A binder for this site, on a helix-turn-helix domain-containing protein from Cyanobacteriota, had to meet two kinds of chemistry. Leucines and aromatic rings from the target's helices and loops formed a broad oily surface, while charged and polar groups among them needed either partners or water. Covering the one without stranding the other was the task of an 89-residue helical minibinder.

The target sequence was: MSNIRRITTRERHLILLYSNWDFSMTPTQFYAKWAVSYELIALICSRSDSTVRGWFRNGSNRRYPTHNDLLHLALMDFLLEHFEEIPEQVLHWLHLKHLE

The starting binder was: PSTRQRIIELYEVAIAAAEAGDFEAITESLLDLLEEGMQSSNPLYQGRAALLLEKSKSAAENDDPEEDREGYLALFRALHRIAEASPPN

Predicted complex (target, then binder):
């Protein structure tokens, strides 16, 4: 018998909000806007170069990003647009080690 | 009150919670801010919510409460200034 926890109305609302959250950017949109290598896109998404190259293939060998991949690209787009408005200590606190 | 004004007031509560080191209040303020950002169609509010979510993940992995308090305070203050500088509506 599982010990499934009963969740509150607020917790259910948060789950639905997060599950339907449309904060996303496709690899094609990101590549077109920032003109960065597939290697940098792989770093942003914590994916292999092979996986990311698969996102840009045509036909049956094409791979598709997950919701998390789309969210990471959207977050990086936001950071790149607004980094001059974000204090350095905040960027350090977010552990954006990939930019060092 | 407008969404902008509500968000500014939420950051003020969040700052006070972080100054006091009251992690229960920090958590409540964080959840309120995340709800506002995730419900919004405004990409700036969404991006700020994504930053708050990333900070909460970092804090969950950290084992230093004073470092976490200082990090929340710095982030809430920065986002509060950005919210105040944004044009109304």
């Amino acid at each position: 018998m599982s010990n499934i926890r009963r969740i509150t109305t607020r917790e259910r609302h948060l789950i639905l909000l997060y599950s339907n959250w449309d904060f996303s950017m496709t690899p094609t949109q990101f590549y077109a806007k920032w003109a960065v290598s597939y290697e940098l896109i792989a770093l942003i998404c914590s994916r292999s170069d092979s996986t990311v190259r698969g996102w840009f293939r045509n036909g049956s060998n094409r791979r598709y990003p997950t919701h998390n991949d789309l969210l990471h690209l959207a977050l990086m787009d936001f950071l790149l647009e607004h980094f001059e408005e974000i204090p350095e200590q905040v960027l350090h606190w977010l552990h954006l080690k990939h930019l060092e | 009150p407008s969404t902008r004004q509500r968000i500014i007031e939420l950051y003020e509560v969040a700052i006070a919670a972080a100054e006091a080191g009251d992690f229960e209040a920090i958590t409540e303020s964080l959840l309120d801010l995340l709800e506002e950002g995730m419900q919004s169609s405004n990409p700036l509010y969404q991006g700020r919510a994504a930053l708050l979510l990333e900070k909460s993940k970092s804090a969950a992995e950290n084992d230093d409460p004073e470092e976490d308090r200082e990090g929340y305070l710095a982030l809430f203050r920065a986002l509060h200034r950005i919210a105040e500088a944004s044009p109304p509506n």

All structures and binding effects here were computed, and none was tested by experiment.

At the start, binder helix 2 lay against the target from R10 to W21. Helix 3 ran across target Y18, W21, F23 and L75 toward W93, and helix 4 met target P87 and V90. Each step made one or more substitutions in the baseline, the best design up to that point, and was judged against it.

The first step, G47N/A49V in binder helix 3, gave a large predicted loss. G47 had grazed target F23, L75 and F78, and A49 had rested on target W21. With both enlarged, the binder could not be placed reliably on the target. Crowding was a plausible cause, though the effects of the two substitutions could not be separated.

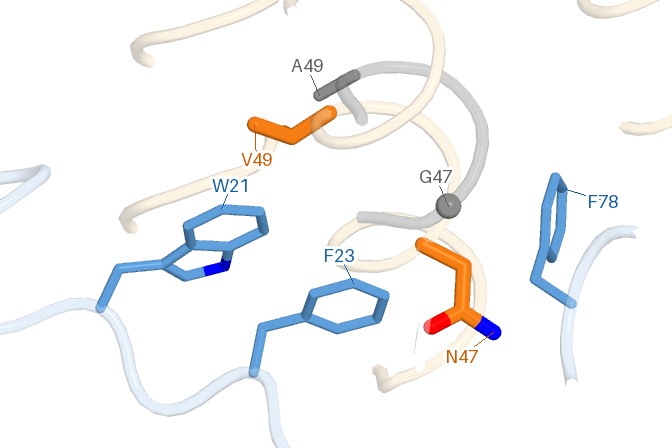
Binder G47N/A49V with target W21, F23 and F78, showing old side chains in gray, new ones in orange and target residues in blue. Here and below, any dashes link polar atoms that lie close in one sampled model; only those that persist from model to model count as bonds in the text.

With A50T, also in helix 3, the binder was predicted to bind far more weakly. The alanine had sat against target F23, whereas the threonine variant had no dependable modeled arrangement. Threonine branches close to the backbone and carries a hydroxyl, so it may have been too wide or too polar for this spot.

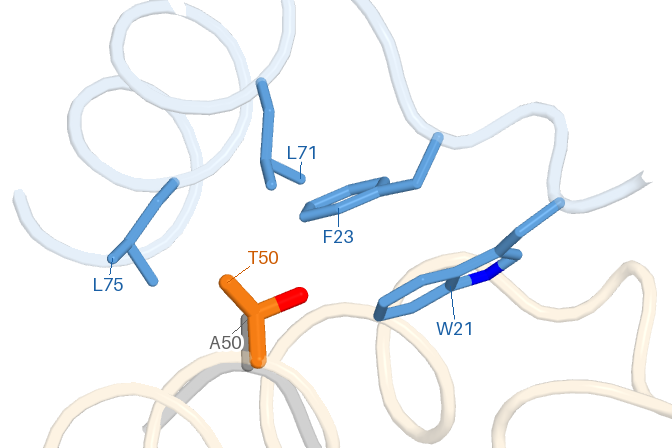
Binder A50T with target W21, F23, L71 and L75.

A49M brought a predicted loss. It replaced the methyl group that had touched target W21 with a long, flexible side chain, and the binder's position became uncertain. Since methionine is also nonpolar, a shortage of room seemed the likeliest reason, consistent with the earlier pair that included valine here.

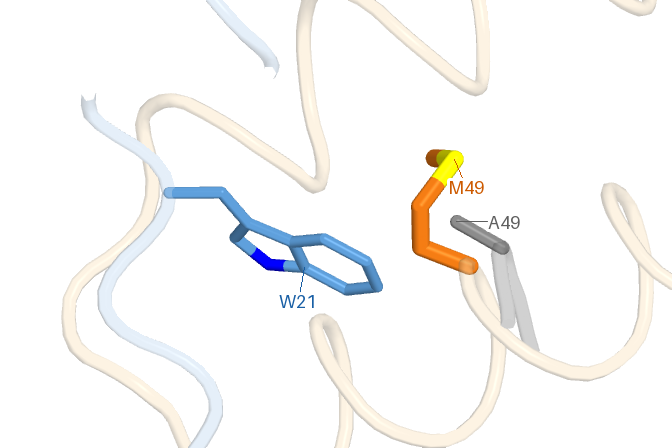
Binder A49M beside target W21.

L31A, in helix 2, left predicted binding about the same. The leucine had leaned on target R10 and L14, while the alanine made a backbone hydrogen bond with R10. The leucine's packing was apparently dispensable or compensated, and the starting design remained the baseline.

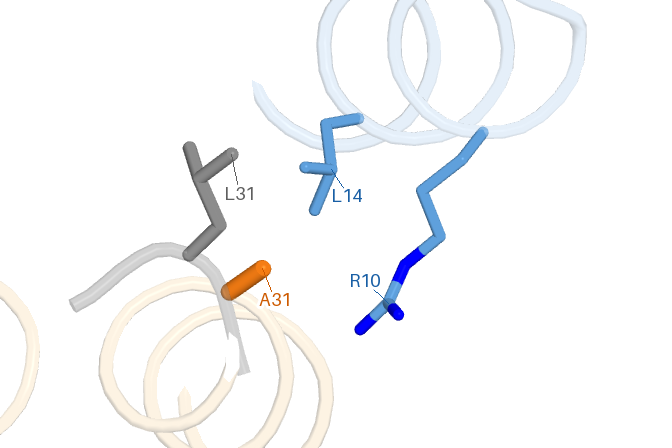
Binder L31A with target R10 and L14.

The K55F variant, altered in helix 3, was predicted to bind more tightly. Both lysine and phenylalanine lay against target W93, but a phenyl ring offers tryptophan a broad, uncharged face, which probably suited it better. Elsewhere, binder A50 picked up a contact with target W21. K55F entered the baseline.

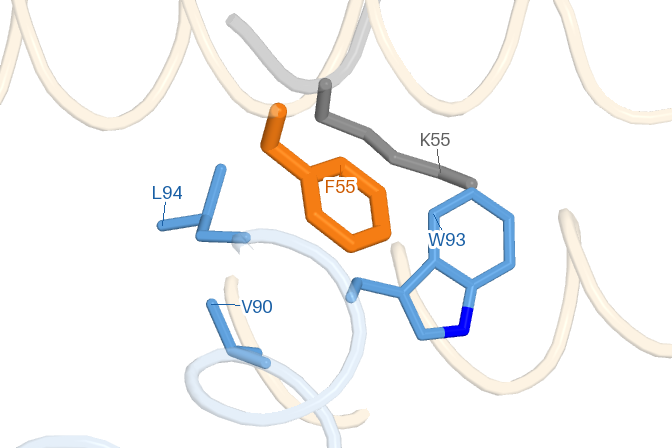
Binder K55F with target V90, W93 and L94.

P43R/D68V produced a predicted gain. In helix 3, P43 had made no lasting contact, whereas the arginine lay along target F23 and hydrogen-bonded to the backbone of target S24. In helix 4, D68 had only brushed target W93, and the valine settled against that ring, putting hydrocarbon where a charge had been. Binder S58 also gained a hydrogen bond to the W93 backbone, while binder E67 lost its contact with W93. Either substitution could have supplied the benefit, and both were carried forward with K55F.

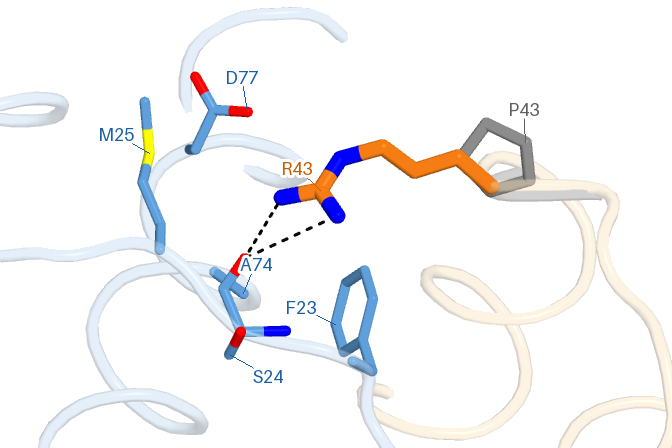
Binder P43R with target F23, S24, M25, A74 and D77.

F55D led to a large predicted loss. The aspartate formed a hydrogen bond to target W93 in place of the phenylalanine's packing. Binder S58 lost its bond to the W93 backbone, and binder A59 no longer touched that residue. Taken with the original lysine, this suggested that position 55 was better served by nonpolar surface than by a charge of either sign, even one that brought a hydrogen bond.

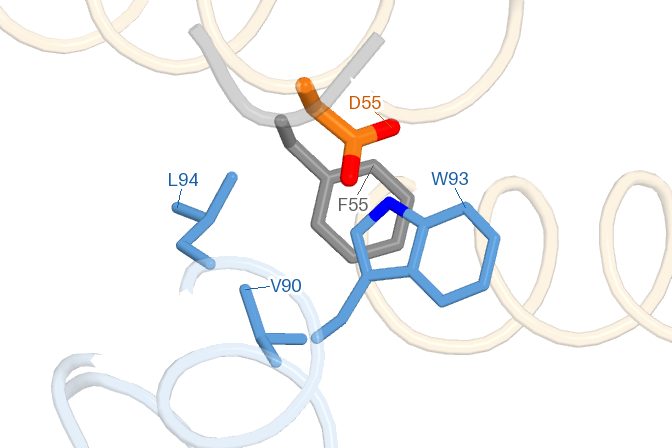
Binder F55D with target V90, W93 and L94.

A50I was predicted to weaken binding greatly. In this baseline the alanine nestled among target W21, F23 and L75, and with isoleucine no trustworthy complex emerged. Isoleucine shares threonine's branching but has no hydroxyl, so bulk became the simpler explanation for both results.

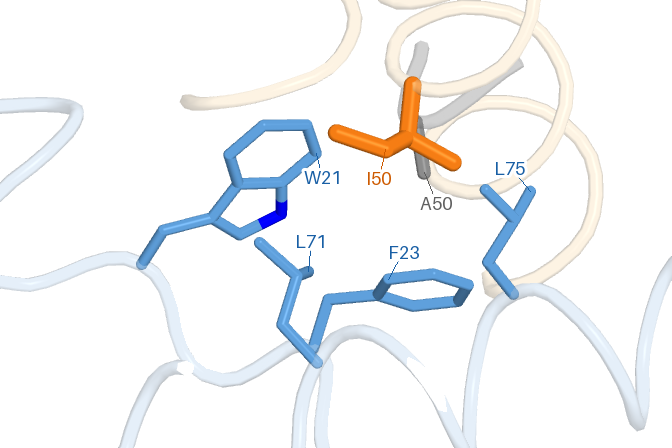
Binder A50I with target W21, F23, L71 and L75.

D32S, in helix 2, made little difference to predicted binding and was not kept. The aspartate's salt bridge to target R10 became a hydrogen bond from serine. Binder E28 and E35 also paired with that arginine in the baseline, which may have made this charge redundant.

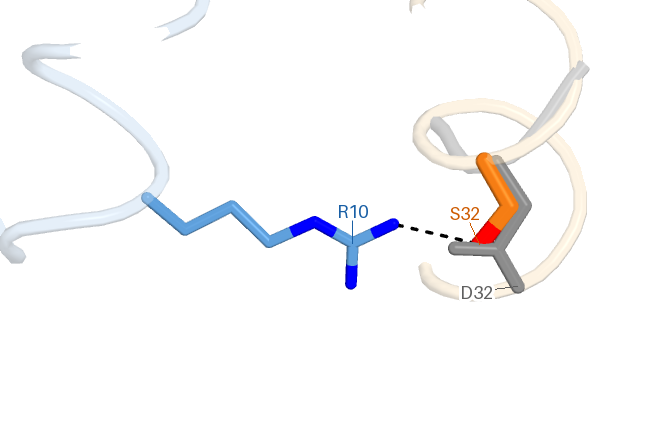
Binder D32S beside target R10.

A predicted loss followed A78I in helix 4. Both side chains touched target P87, but other contacts fell away: binder R48 with target F78, binder A50 with target L75, and binder I82 with target E85. The larger residue may have acted as a wedge, holding its own contact while lifting other parts of the binder away.

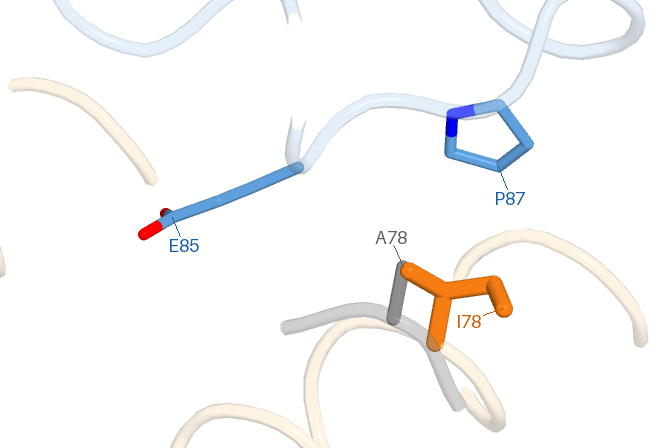
Binder A78I with target E85 and P87.

With G37Y in helix 2, the design was expected to bind more weakly. The glycine had been at the edge of contact with target W21, and the tyrosine found no consistent partner. Binder E35 came away from target L17, and binder Q39 lost its hydrogen bond to target H13. The ring perhaps disturbed the seating of the helix while adding nothing of its own.

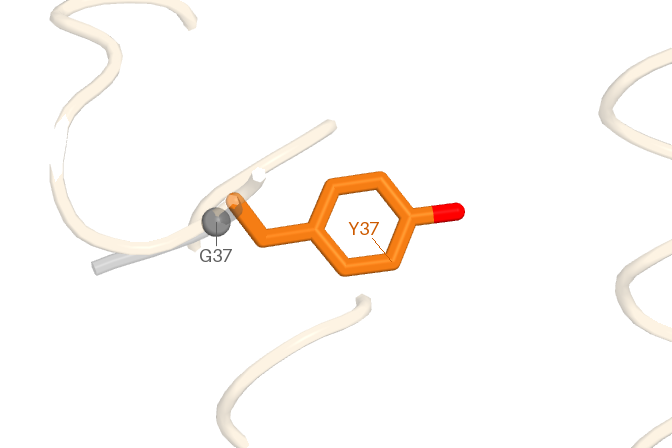
Binder G37Y, with no target residue near enough to be drawn.

D32W was essentially neutral in the predictions, and the baseline stood. Tryptophan lay against target R10 instead of forming a salt bridge, and binder S58 lost its packing against target W93. Aspartate, serine and tryptophan had now fared alike, suggesting that position 32 demanded neither a particular size nor a charge.

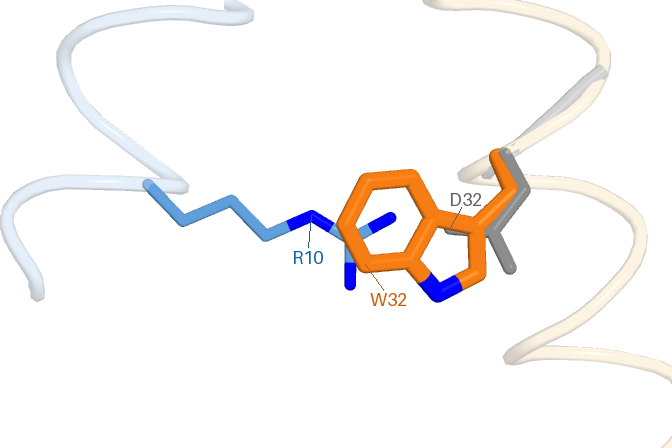
Binder D32W beside target R10.

The pair L53V/V68A resulted in a predicted loss. In helix 3, L53 had reached target Y18, which the shorter valine no longer did, and in helix 4 the alanine only skimmed target W93. Binder F55 gained a contact with target V90, but binder E35 left target L17 and binder R43 lost its bond to the target S24 backbone. Both substitutions withdrew hydrocarbon from an aromatic partner, a likely cost that could not be assigned to either alone.

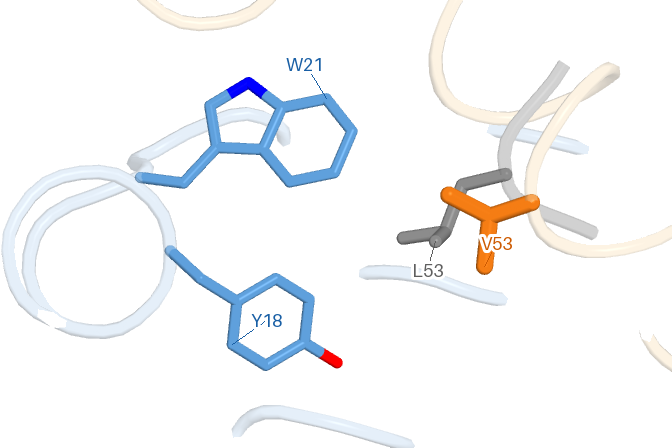
Binder L53V with target Y18 and W21.

The Q46W variant, changed in helix 3, was predicted to bind more weakly. Glutamine had rested on target F23, while tryptophan spread over target W21, D22 and F23, and binder L44 gained a contact with target F78. Binder A50, however, parted from target L75. The added contacts did not explain the result, although the large ring may have kept the helix from sitting as closely.

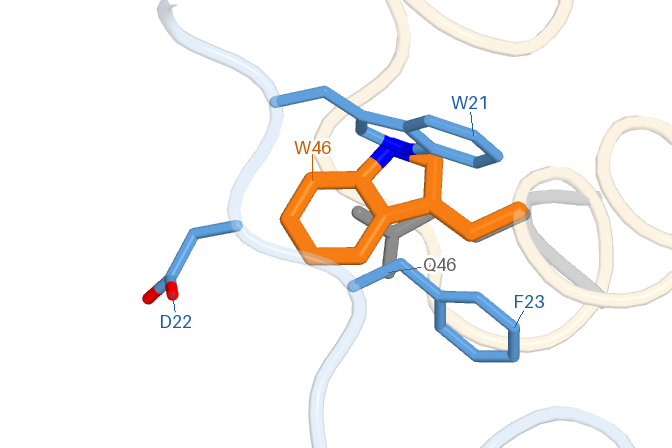
Binder Q46W with target W21, D22 and F23.

Predicted binding was about unchanged by E61Q, toward the end of helix 3, and the substitution was left out. The glutamate had only a glancing contact with target H95, and the glutamine had no persistent one. A charge so peripheral apparently contributed little.

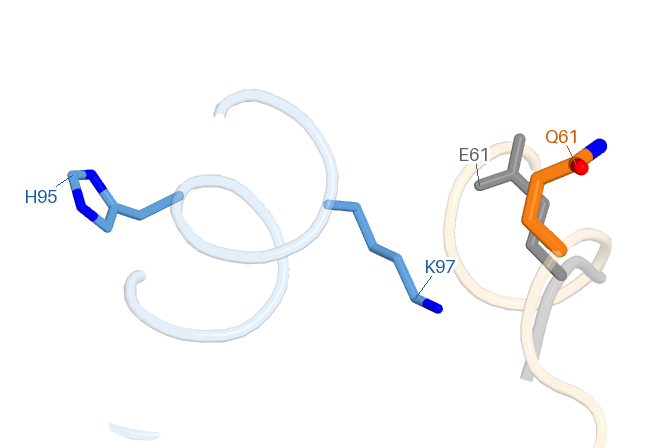
Binder E61Q with target H95 and K97.

R48Q, in helix 3, yielded a predicted gain. Arginine and glutamine both lay against target F78, so the visible differences were in their surroundings. Binder L51 gained a contact with target L75, binder L79 with target F78, and binder I82 with target H82. A shorter, neutral side chain may have let helices 3 and 4 close more snugly on this largely nonpolar patch. R48Q joined the baseline.

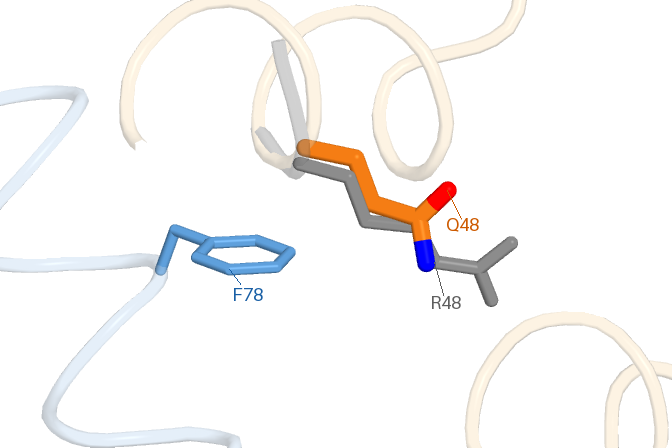
Binder R48Q beside target F78.

For Q39W/A50F, the prediction was much weaker binding. In helix 2, the tryptophan kept the glutamine's contact with target L17 but gave up its hydrogen bond to target H13. The phenylalanine touched target W21, F23 and L75, as alanine had, and reached L71 too. Yet binder L51 and E54 both lost target L75, and binder R43 exchanged its contact with target F23 for a salt bridge to target D77. Displacement of helix 3 by the ring would fit the other results at position 50, but Q39W may have shared the blame.

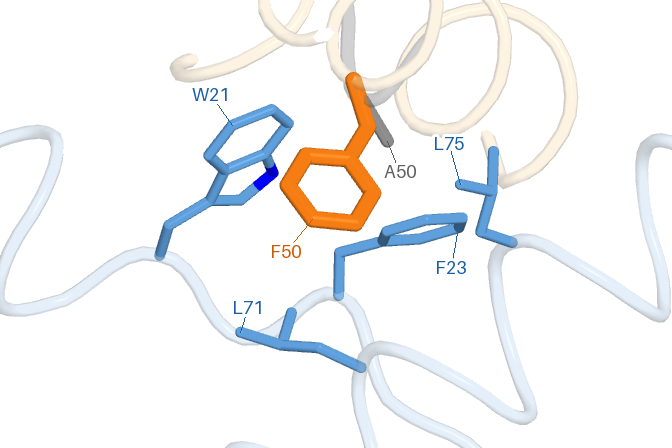
Binder A50F with target W21, F23, L71 and L75.

E28D, in helix 2, caused no appreciable predicted change and was not adopted. Aspartate kept the charge but, being one carbon shorter, scarcely reached target R10, and the salt bridge disappeared. As at position 32, one ion pair with this arginine seemed expendable.

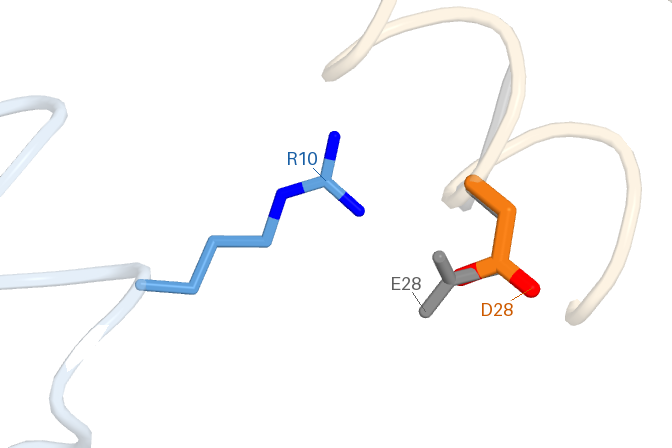
Binder E28D beside target R10.

The best design overall carried P43R/R48Q/K55F/D68V and was predicted to bind far more tightly than the start, with a confidently modeled interface.

Its sequence was: PSTRQRIIELYEVAIAAAEAGDFEAITESLLDLLEEGMQSSNRLYQGQAALLLEFSKSAAENDDPEEVREGYLALFRALHRIAEASPPN

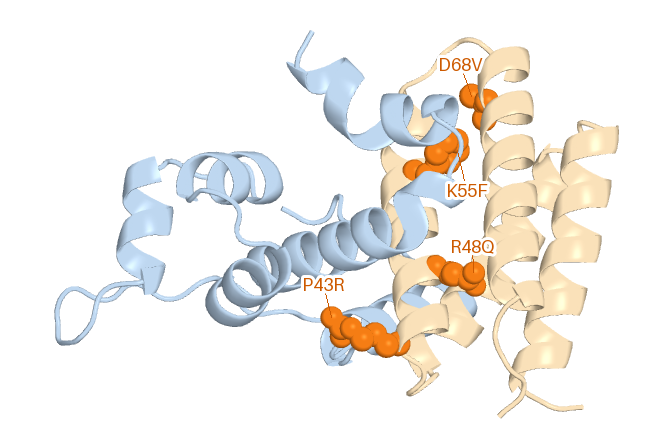
The whole final complex, with the target in pale blue, the binder in pale orange and side chains that differ from the start as orange spheres.

The predictions favored a binder whose helix 3 sat close against target W21, F23, L75 and F78. That meant alanine at binder positions 49 and 50, glutamine over arginine at 48, and glutamine over tryptophan at 46. Small residues were also preferred at 37 and 78. Around target W93, they favored nonpolar cover, most clearly phenylalanine at binder position 55. Support for binder V68 against the same ring, R43 at the target's F23 and S24 loop, L53 on target Y18, Q39 at target H13 and glycine at 47 came only from paired substitutions. Near target R10, binder positions 28, 31 and 32 each tolerated the changes tried. The things to avoid were a charge at 55 and extra bulk where the helices already lay close to the target, above all at 50, even when the larger side chain touched more of the target.